Scientist: The target is a DUF952 domain-containing protein from Neorhodopirellula lusitana: MPAATICKIITHPELEQAIRTGSFAGSTLDQADGFLHFSTEAQVAGTLAAHYAGATDLWLIRVRTQVLGDDLRWEKSRDGSLFPHLYGTLLTRKVDCIEPIDAQP

The starting binder is this nanobody, numbered sequentially along its chain: DVQLVESGGGLVHPGGSLRLSCAASGRTSGILFMGWFRQAPGKDREFVAAIFLSGGNTYYADSVQGRFTISRDNDKNSVYLQMNSLKPEDTAVYYCAAVALRGGKIPIGSLFYWGRGTQVTVSS

Folding the sequences together gives this model.
Amino acid sequence: MPAATICKIITHPELEQAIRTGSFAGSTLDQADGFLHFSTEAQVAGTLAAHYAGATDLWLIRVRTQVLGDDLRWEKSRDGSLFPHLYGTLLTRKVDCIEPIDAQP
Amino acid sequence: DVQLVESGGGLVHPGGSLRLSCAASGRTSGILFMGWFRQAPGKDREFVAAIFLSGGNTYYADSVQGRFTISRDNDKNSVYLQMNSLKPEDTAVYYCAAVALRGGKIPIGSLFYWGRGTQVTVSS
């Protein structure tokens, strides 16, 4: 069952860019892949551990899937788990909330 | 809320300088970001400059880089925009903007708190 809310970990510079421009441009990887990489709530801890270990100045954005329409797809990663991918623009006004997070629990 | 009040706008000749001020009041302890946007008649509101309050990092639009300087006064919850070498294309209403946490999060609906704006006119 697809999650009702999906999450994305972003860096401080990425948040600042989104504030300035009104939309989330995504990471270098997102831009290269052509979609924004998201996680479910349950997948966030794994993403932090795999890609952001020891990092500071991180933020978690939360987006309700109902506001994203057909641009949201659920696609398998290498481990077979489905991850939410957004093929389109995420406007900052569509985000449910933004909160600071720490890579170290 | 956060309430933002701008001051320091006015009329100036090309090449001149102005200093804008923005005072924040209300629930200011959660402010993460203060900055300036501007809007010329018939154009979209555009980013000018920002300062991130916890780290002090500053950012500028390419069109103002090297001419404008943003700074803050922690004791007064105020930010300033020093505008030098002003050009007619800098003519606009300048808006102070802030992003703030509420309950540990940035709430949905309106990302920014906005001031009422102050007019800057650069004419020969």
């Amino acid at each position: 069952m697809p999650a009702a809310t999906i999450c994305k970990i972003i860096t401080h510079p990425e948040l600042e860019q989104a504030i300035r421009t009104g939309s989330f441009a995504g990471s270098t990887l997102d831009q290269a892949d052509g979609f924004l990489h998201f996680s479910t709530e349950a997948q966030v801890a794994g993403t932090l551990a795999a890609h952001y270990a020891g990092a500071t100045d991180l933020w978690l954005i939360r987006v309700r899937t109902q506001v994203l329409g057909d641009d949201l797809r659920w696609e398998k990663s290498r481990d077979g788990s489905l991850f939410p991918h957004l093929y389109g623009t995420l406007l900052t006004r569509k985000v449910d909330c933004i909160e600071p997070i720490d890579a170290q629990p | 809320d956060v309430q933002l009040v701008e001051s320091g706008g006015g009329l100036v000749h090309p090449g001149g300088s102005l200093r804008l001020s923005c005072a924040a009041s209300g629930r200011t302890s959660g402010i993460l970001f203060m900055g300036w946007f501007r809007q010329a008649p018939g154009k979209d509101r555009e980013f000018v400059a920002a300062i991130f309050l916890s780290g002090g990092n500053t950012y500028y639009a390419d069109s103002v880089q090297g001419r404008f300087t943003i700074s803050r006064d922690n004791d007064k919850n105020s930010v300033y925009l020093q505008m030098n070498s002003l050009k007619p294309e800098d003519t606009a209403v300048y808006y102070c903007a802030a992003v703030a946490l509420r309950g540990g999060k940035i709430p949905i609906g309106s990302l920014f708190y906005w001031g009422r704006g102050t007019q800057v006119t650069v004419s020969s």

Colleague: All structures and effects here are a model's predictions, plausible but untested by experiment.

Scientist: The first trial makes two binder edits, F33A in CDR1 and K105I in CDR3. The starting design has no reliable placement on the target, so their old contacts are unknown. Are they likely to make it stickier?

Colleague: No, likely less sticky. The variant has no reliable placement either, so contacts can't explain why. The starting design remains the template, the best so far, on which we build.

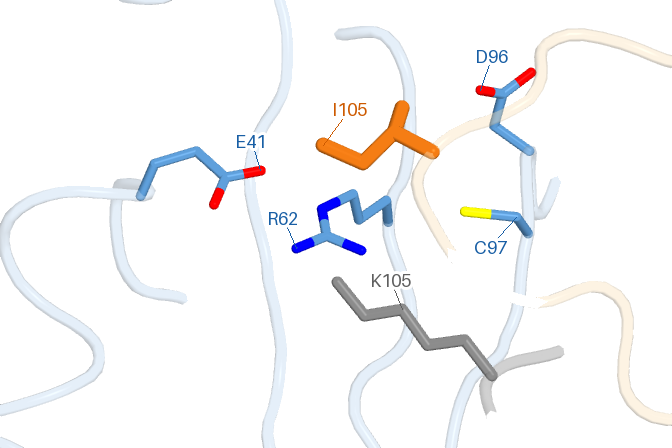
Binder edit K105I, with the old side chain gray, the new one orange, and target residues E41, R62, D96 and C97 blue. In every panel, a dashed line is a polar contact in that particular model; the description keeps to bonds found in a majority of the models.

Scientist: Do P107Y and I108V, in CDR3 and also without known contacts, improve complementarity with the target?

Colleague: Yes, predicted binding improves, and this becomes the template. The binder now settles into place, with Y107 against target C97 and V108 against target T92, V95 and I98. Removing proline may free the backbone, or the smaller valine may fit better; the trial can't separate them.

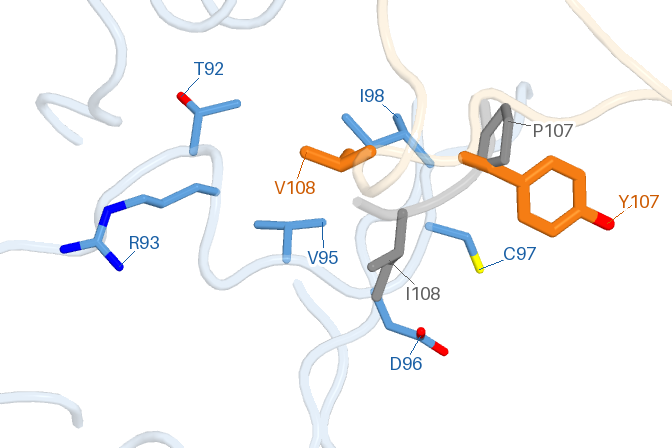
P107Y and I108V with target T92, V95, C97 and I98.

Scientist: In CDR3, K105 lies against target E99 but near the target's similarly positive R62, while V108 has the contacts you just named. Is complex formation favoured or disfavoured by K105N with V108F?

Colleague: Strongly disfavoured in the model, so the template stays. No dependable complex emerges. Phenylalanine may be too large for valine's place, although the asparagine could contribute.

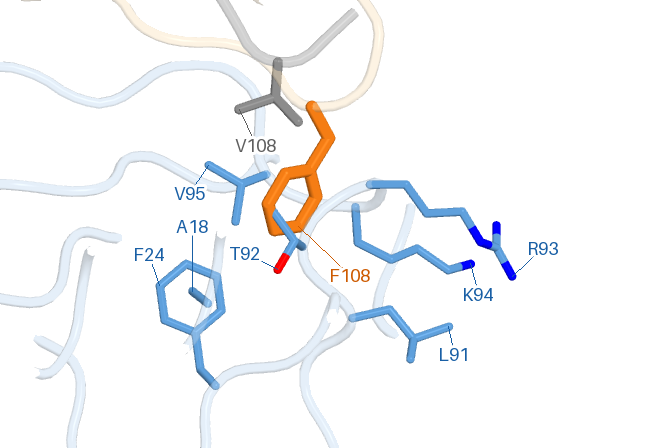
V108F with target A18, F24, T92 and V95.

Scientist: L32 in CDR1 rests against the target's W59. Does binding survive L32F intact?

Colleague: No, it is predicted to weaken, and we keep leucine. F32 touches L15 and I19 on a target helix instead, while binder V99 loses target I19 and binder I106 loses target L15. The larger ring seems to make its contacts at its neighbours' expense.

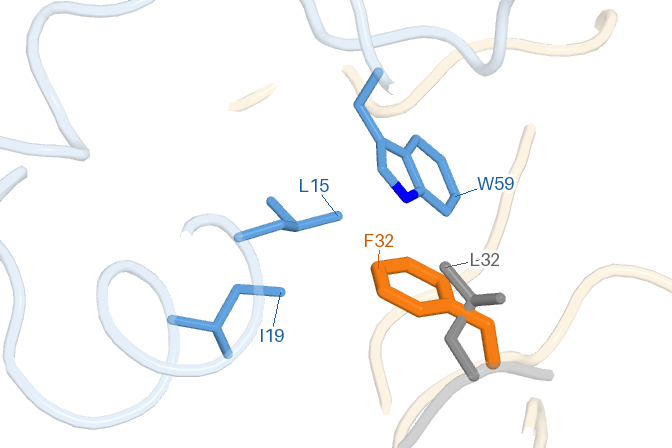
L32F with target L15, I19 and W59.

Scientist: G55 in CDR2 has no consistent contact, and binder K105 still sits by target E99 and R62. Hypothetically, would G55S with K105I make binding worse or better?

Colleague: Better, by prediction, and both edits enter the template. S55 hydrogen-bonds to target E16, and I105 lies against target C97. Binder S54 also gains a hydrogen bond to target H12, and V108 now touches target D96 and bonds to it backbone to backbone. Adding a hydroxyl and removing a charge repulsion could each help. K105I was also in the first, losing pair, so context or the accompanying edit seems to matter.

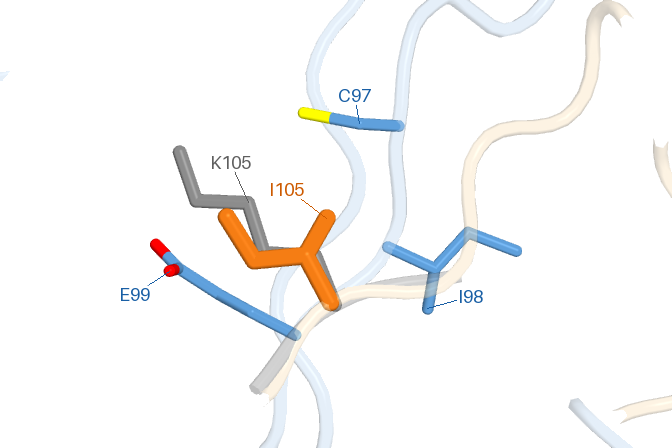
K105I with target C97, I98 and E99.

Scientist: The binder's Y59, in CDR2, hydrogen-bonds to target E16 and leans on both it and R20. Is Y59L likely to make the binder stickier?

Colleague: No, likely far less sticky, and the edit is dropped. The model can no longer place the binder with confidence. Leucine lacks both the hydroxyl and the flat ring, which probably suits those long, charged side chains.

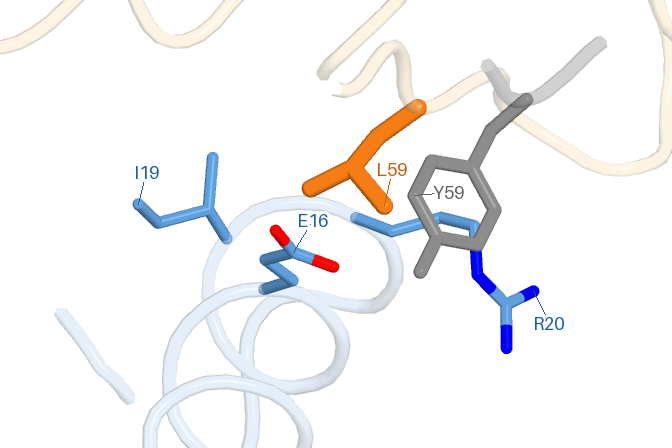
Y59L with target E16, I19 and R20.

Scientist: Binder S55 bonds to target E16, while Y107 now only grazes target D96. Do S55D and Y107I improve complementarity?

Colleague: No, modelled binding worsens, and the template stands. D55 has no stable contact, and binder N57 loses its hydrogen bond to E16 too. I107 still grazes D96, and binder I105 and V108 gain contacts with target E99 and C97, respectively. Repulsion between aspartate and E16 is a plausible cost, though it isn't isolated.

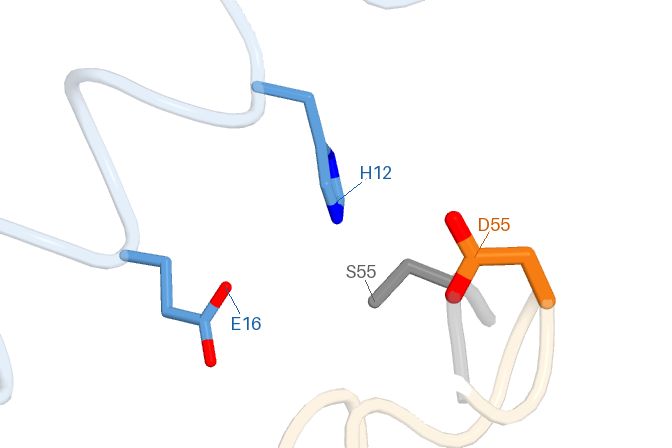
S55D with target H12 and E16.

Scientist: Back at binder Y59, with its hold on target E16 and R20, is complex formation favoured or disfavoured by Y59E?

Colleague: Heavily disfavoured, the prediction says, so tyrosine stays. There is no clear bound arrangement. Glutamate might in principle pair with R20, but it removes the ring and probably repels E16.

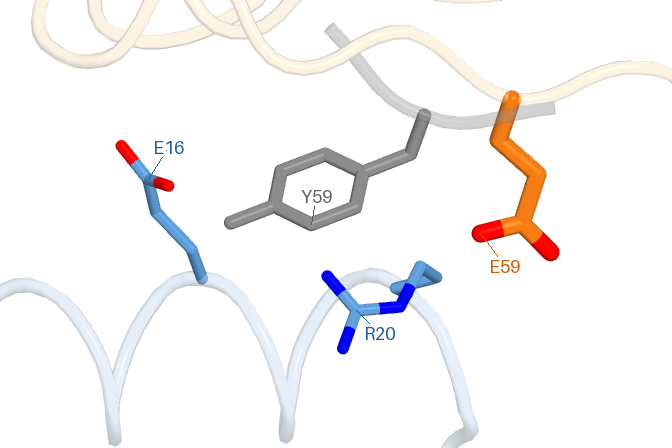
Y59E with target E16 and R20.

Scientist: F52 in CDR2 covers target E16 and I19, on the helix that Y59 also touches. Does binding survive F52R with Y59W intact?

Colleague: No, it is expected to weaken greatly, and neither edit is kept. The binder's position becomes uncertain. Arginine would bring charge to the hydrophobic I19, and tryptophan is bulkier than tyrosine and lacks its hydroxyl. Either could be responsible.

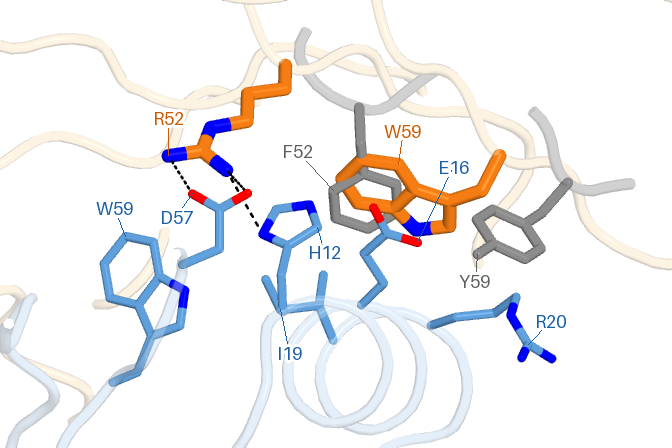
F52R and Y59W with target H12, E16, I19 and R20.

Scientist: N57 in CDR2 hydrogen-bonds to target E16, and L111 in CDR3 just brushes target T92. Would N57G with L111F make the binder worse or better?

Colleague: Much worse in the model, leaving the template as it is. No convincing complex forms. Glycine gives up the bonding side chain and may loosen the loop, while phenylalanine may crowd the area around T92.

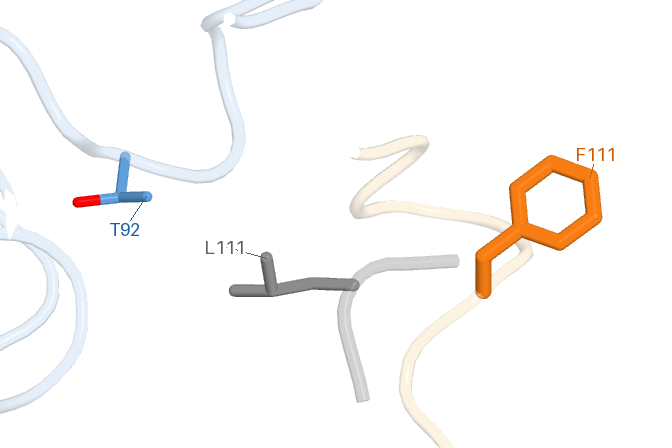
L111F with target T92.

Scientist: Suppose we combine F52R and Y59E, replacing the binder rings that cover target E16, I19 and R20. Is that likely to be stickier?

Colleague: No, likely much less sticky, so both rings stay. The binder finds no definite position. On paper the new charges complement E16 and R20, but this helix seems to prefer aromatic packing. Y59E alone is already very damaging, so this says little about F52R.

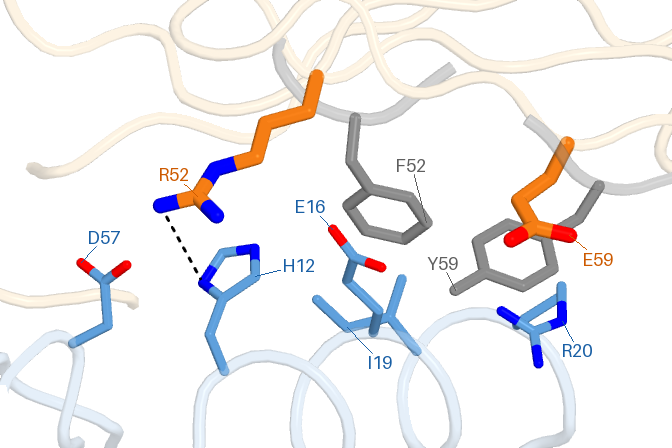
F52R and Y59E with target H12, E16, I19 and R20.

Scientist: L101 in CDR3 sits against the target's W59. Does L101R improve complementarity?

Colleague: No, computed binding worsens sharply, and leucine is retained. R101 still touches W59, but binder L32 loses its contact with that ring. Arginine can lie against tryptophan, yet here it probably disrupts a hydrophobic cluster made with both leucines.

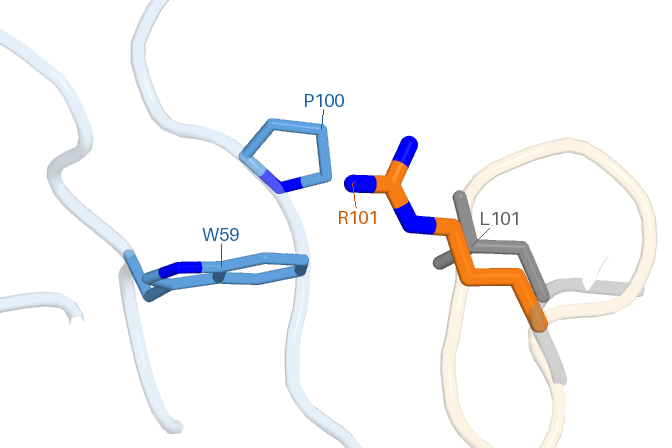
L101R with target W59 and P100.

Scientist: I106 in CDR3 touches target I98, and their backbones share a hydrogen bond. Is complex formation favoured or disfavoured by I106L together with S55D, which replaces the serine bonded to target E16?

Colleague: It is predicted to be strongly disfavoured, and we discard the pair. The complex loses its defined geometry. The drop exceeds that of the earlier pair containing S55D, hinting that the branching at 106 matters on top of any repulsion from E16.

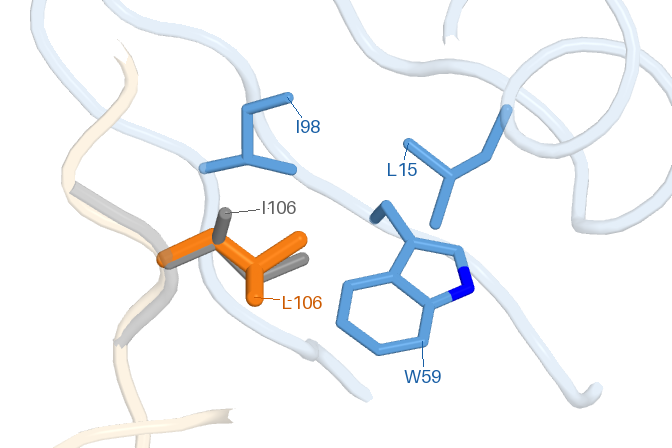
I106L with target L15, W59 and I98.

Scientist: F52 in CDR2 and V99 in CDR3 both meet target I19, and F52 also meets E16. Does binding survive F52W with V99A intact?

Colleague: No, predicted binding falls steeply, so the template holds. No trustworthy placement remains. Tryptophan may crowd the helix while alanine leaves a gap; enlarging one side chain needn't compensate for shrinking another.

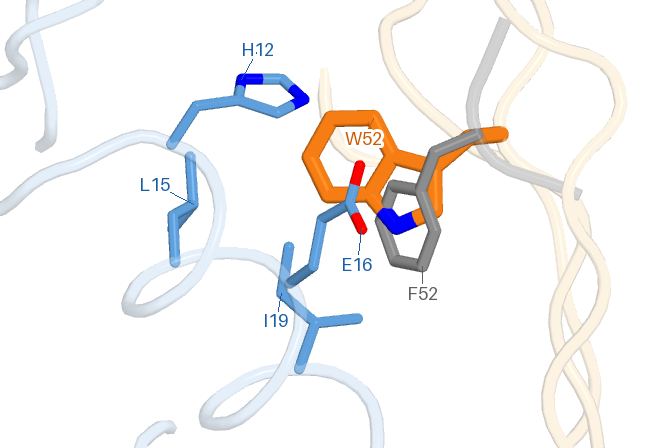
F52W with target H12, L15, E16 and I19.

Scientist: Binder I106 pairs with target I98, and Y107 lightly touches target D96. Hypothetically, would I106V with Y107Q be worse or better?

Colleague: Far worse for modelled binding, and neither is carried forward. The binder no longer docks reliably. Valine may be too short to pack well against I98, though losing tyrosine could matter more than its light contact suggests.

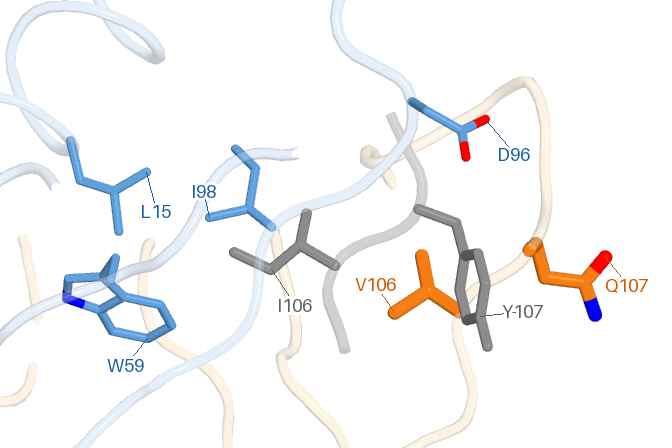
I106V and Y107Q with target L15, W59, D96 and I98.

Scientist: Binder I105 touches target C97. V108 nestles among target T92, R93, V95, D96 and I98, with a backbone bond to D96. Are the reversions I105K and V108I likely to make the binder stickier?

Colleague: No, likely less sticky, so the template is unchanged. K105 returns to target E99, and binder Y107 picks up C97. I108 keeps the backbone bond but stops packing against D96 and I98. Its extra carbon may spoil a close fit, although lysine may share the blame.

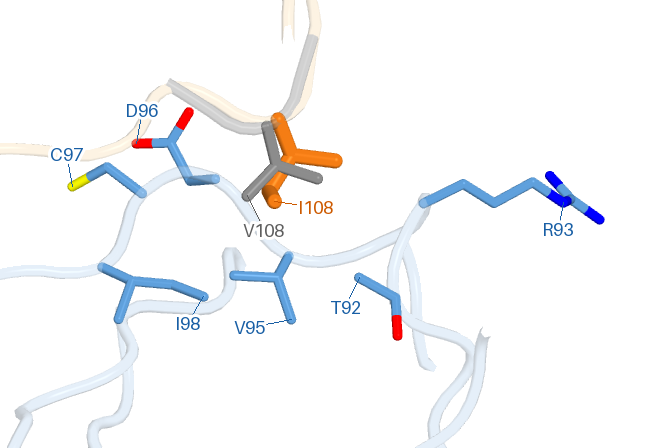
V108I with target T92, R93, V95, D96 and I98.

Scientist: S54 in CDR2 hydrogen-bonds to target H12, and V108 occupies the niche we just discussed. Do S54N and V108L improve complementarity?

Colleague: No, predicted binding worsens greatly, and both are dropped. The model finds no secure arrangement. Leucine may fit the niche poorly, in line with the other larger residues tried there, or asparagine may disturb the bond to H12.

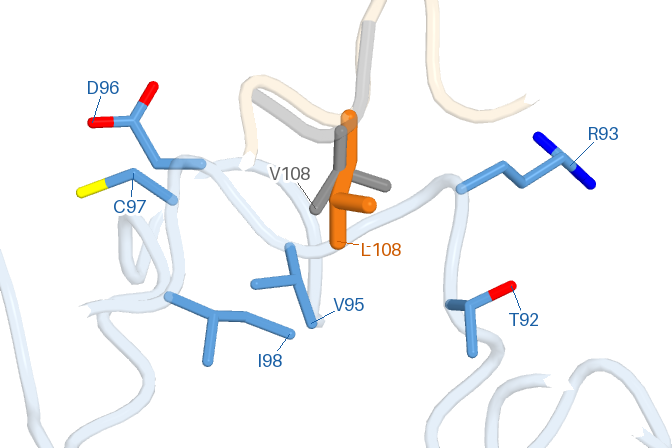
V108L with target T92, R93, V95, D96 and I98.

Scientist: F33 in CDR1 rests on target I19. Is complex formation favoured or disfavoured by F33Y?

Colleague: Strongly favoured in the prediction, and this becomes the template. Y33 still rests on I19, and binder F52 gains contact with target R20. The hydroxyl may subtly shift the nearby packing, but it has no identified bonding partner on the target, and the contacts don't fully explain so large a gain.

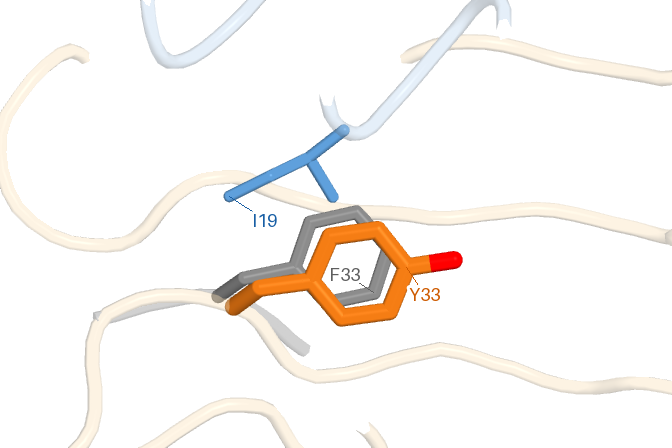
F33Y with target I19.

Scientist: Which design is best overall?

Colleague: This template, carrying F33Y, G55S, K105I, P107Y and I108V. It has a confidently modelled interface and is predicted to bind far better than the start: DVQLVESGGGLVHPGGSLRLSCAASGRTSGILYMGWFRQAPGKDREFVAAIFLSSGNTYYADSVQGRFTISRDNDKNSVYLQMNSLKPEDTAVYYCAAVALRGGIIYVGSLFYWGRGTQVTVSS

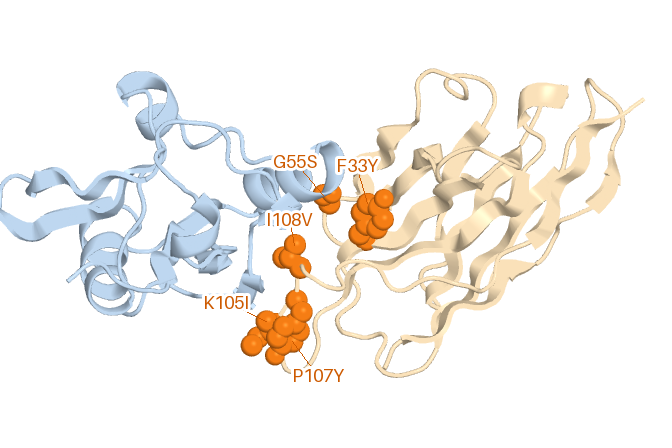
The whole complex, with the target pale blue, the binder pale orange and the side chains changed from the start as orange spheres.

Scientist: What does this target want from a binder?

Colleague: Along the target helix bearing E16, I19 and R20, the predictions favour aromatic packing bordered by neutral hydrogen-bond donors. Binder Y33, F52 and V99 cover I19, with tyrosine clearly preferred to phenylalanine at 33. F52 and Y59 lie against R20, while S55 and N57 bond to E16. The earlier hydrogen bonds from S54 and Y59 aren't evident in the best design, so Y59 may matter mainly for its ring.

On the target's strands, they favour aliphatic side chains of closely matched size: binder L32 and L101 against target W59, I105 against C97, I106 against I98, and a compact V108 reaching from D96 to the neighbouring T92, R93 and V95. Backbone hydrogen bonds from I106 and V108 fasten CDR3 to target I98 and D96.

They argue against acidic residues at binder positions 55 and 59, losing the ring at 59, arginine at 101 and phenylalanine at 32. Replacing F52 or I106, or enlarging V108, also looks unfavourable. The advice on 52, 55, 105, 106 and 108 is less certain, because those positions change only in paired edits.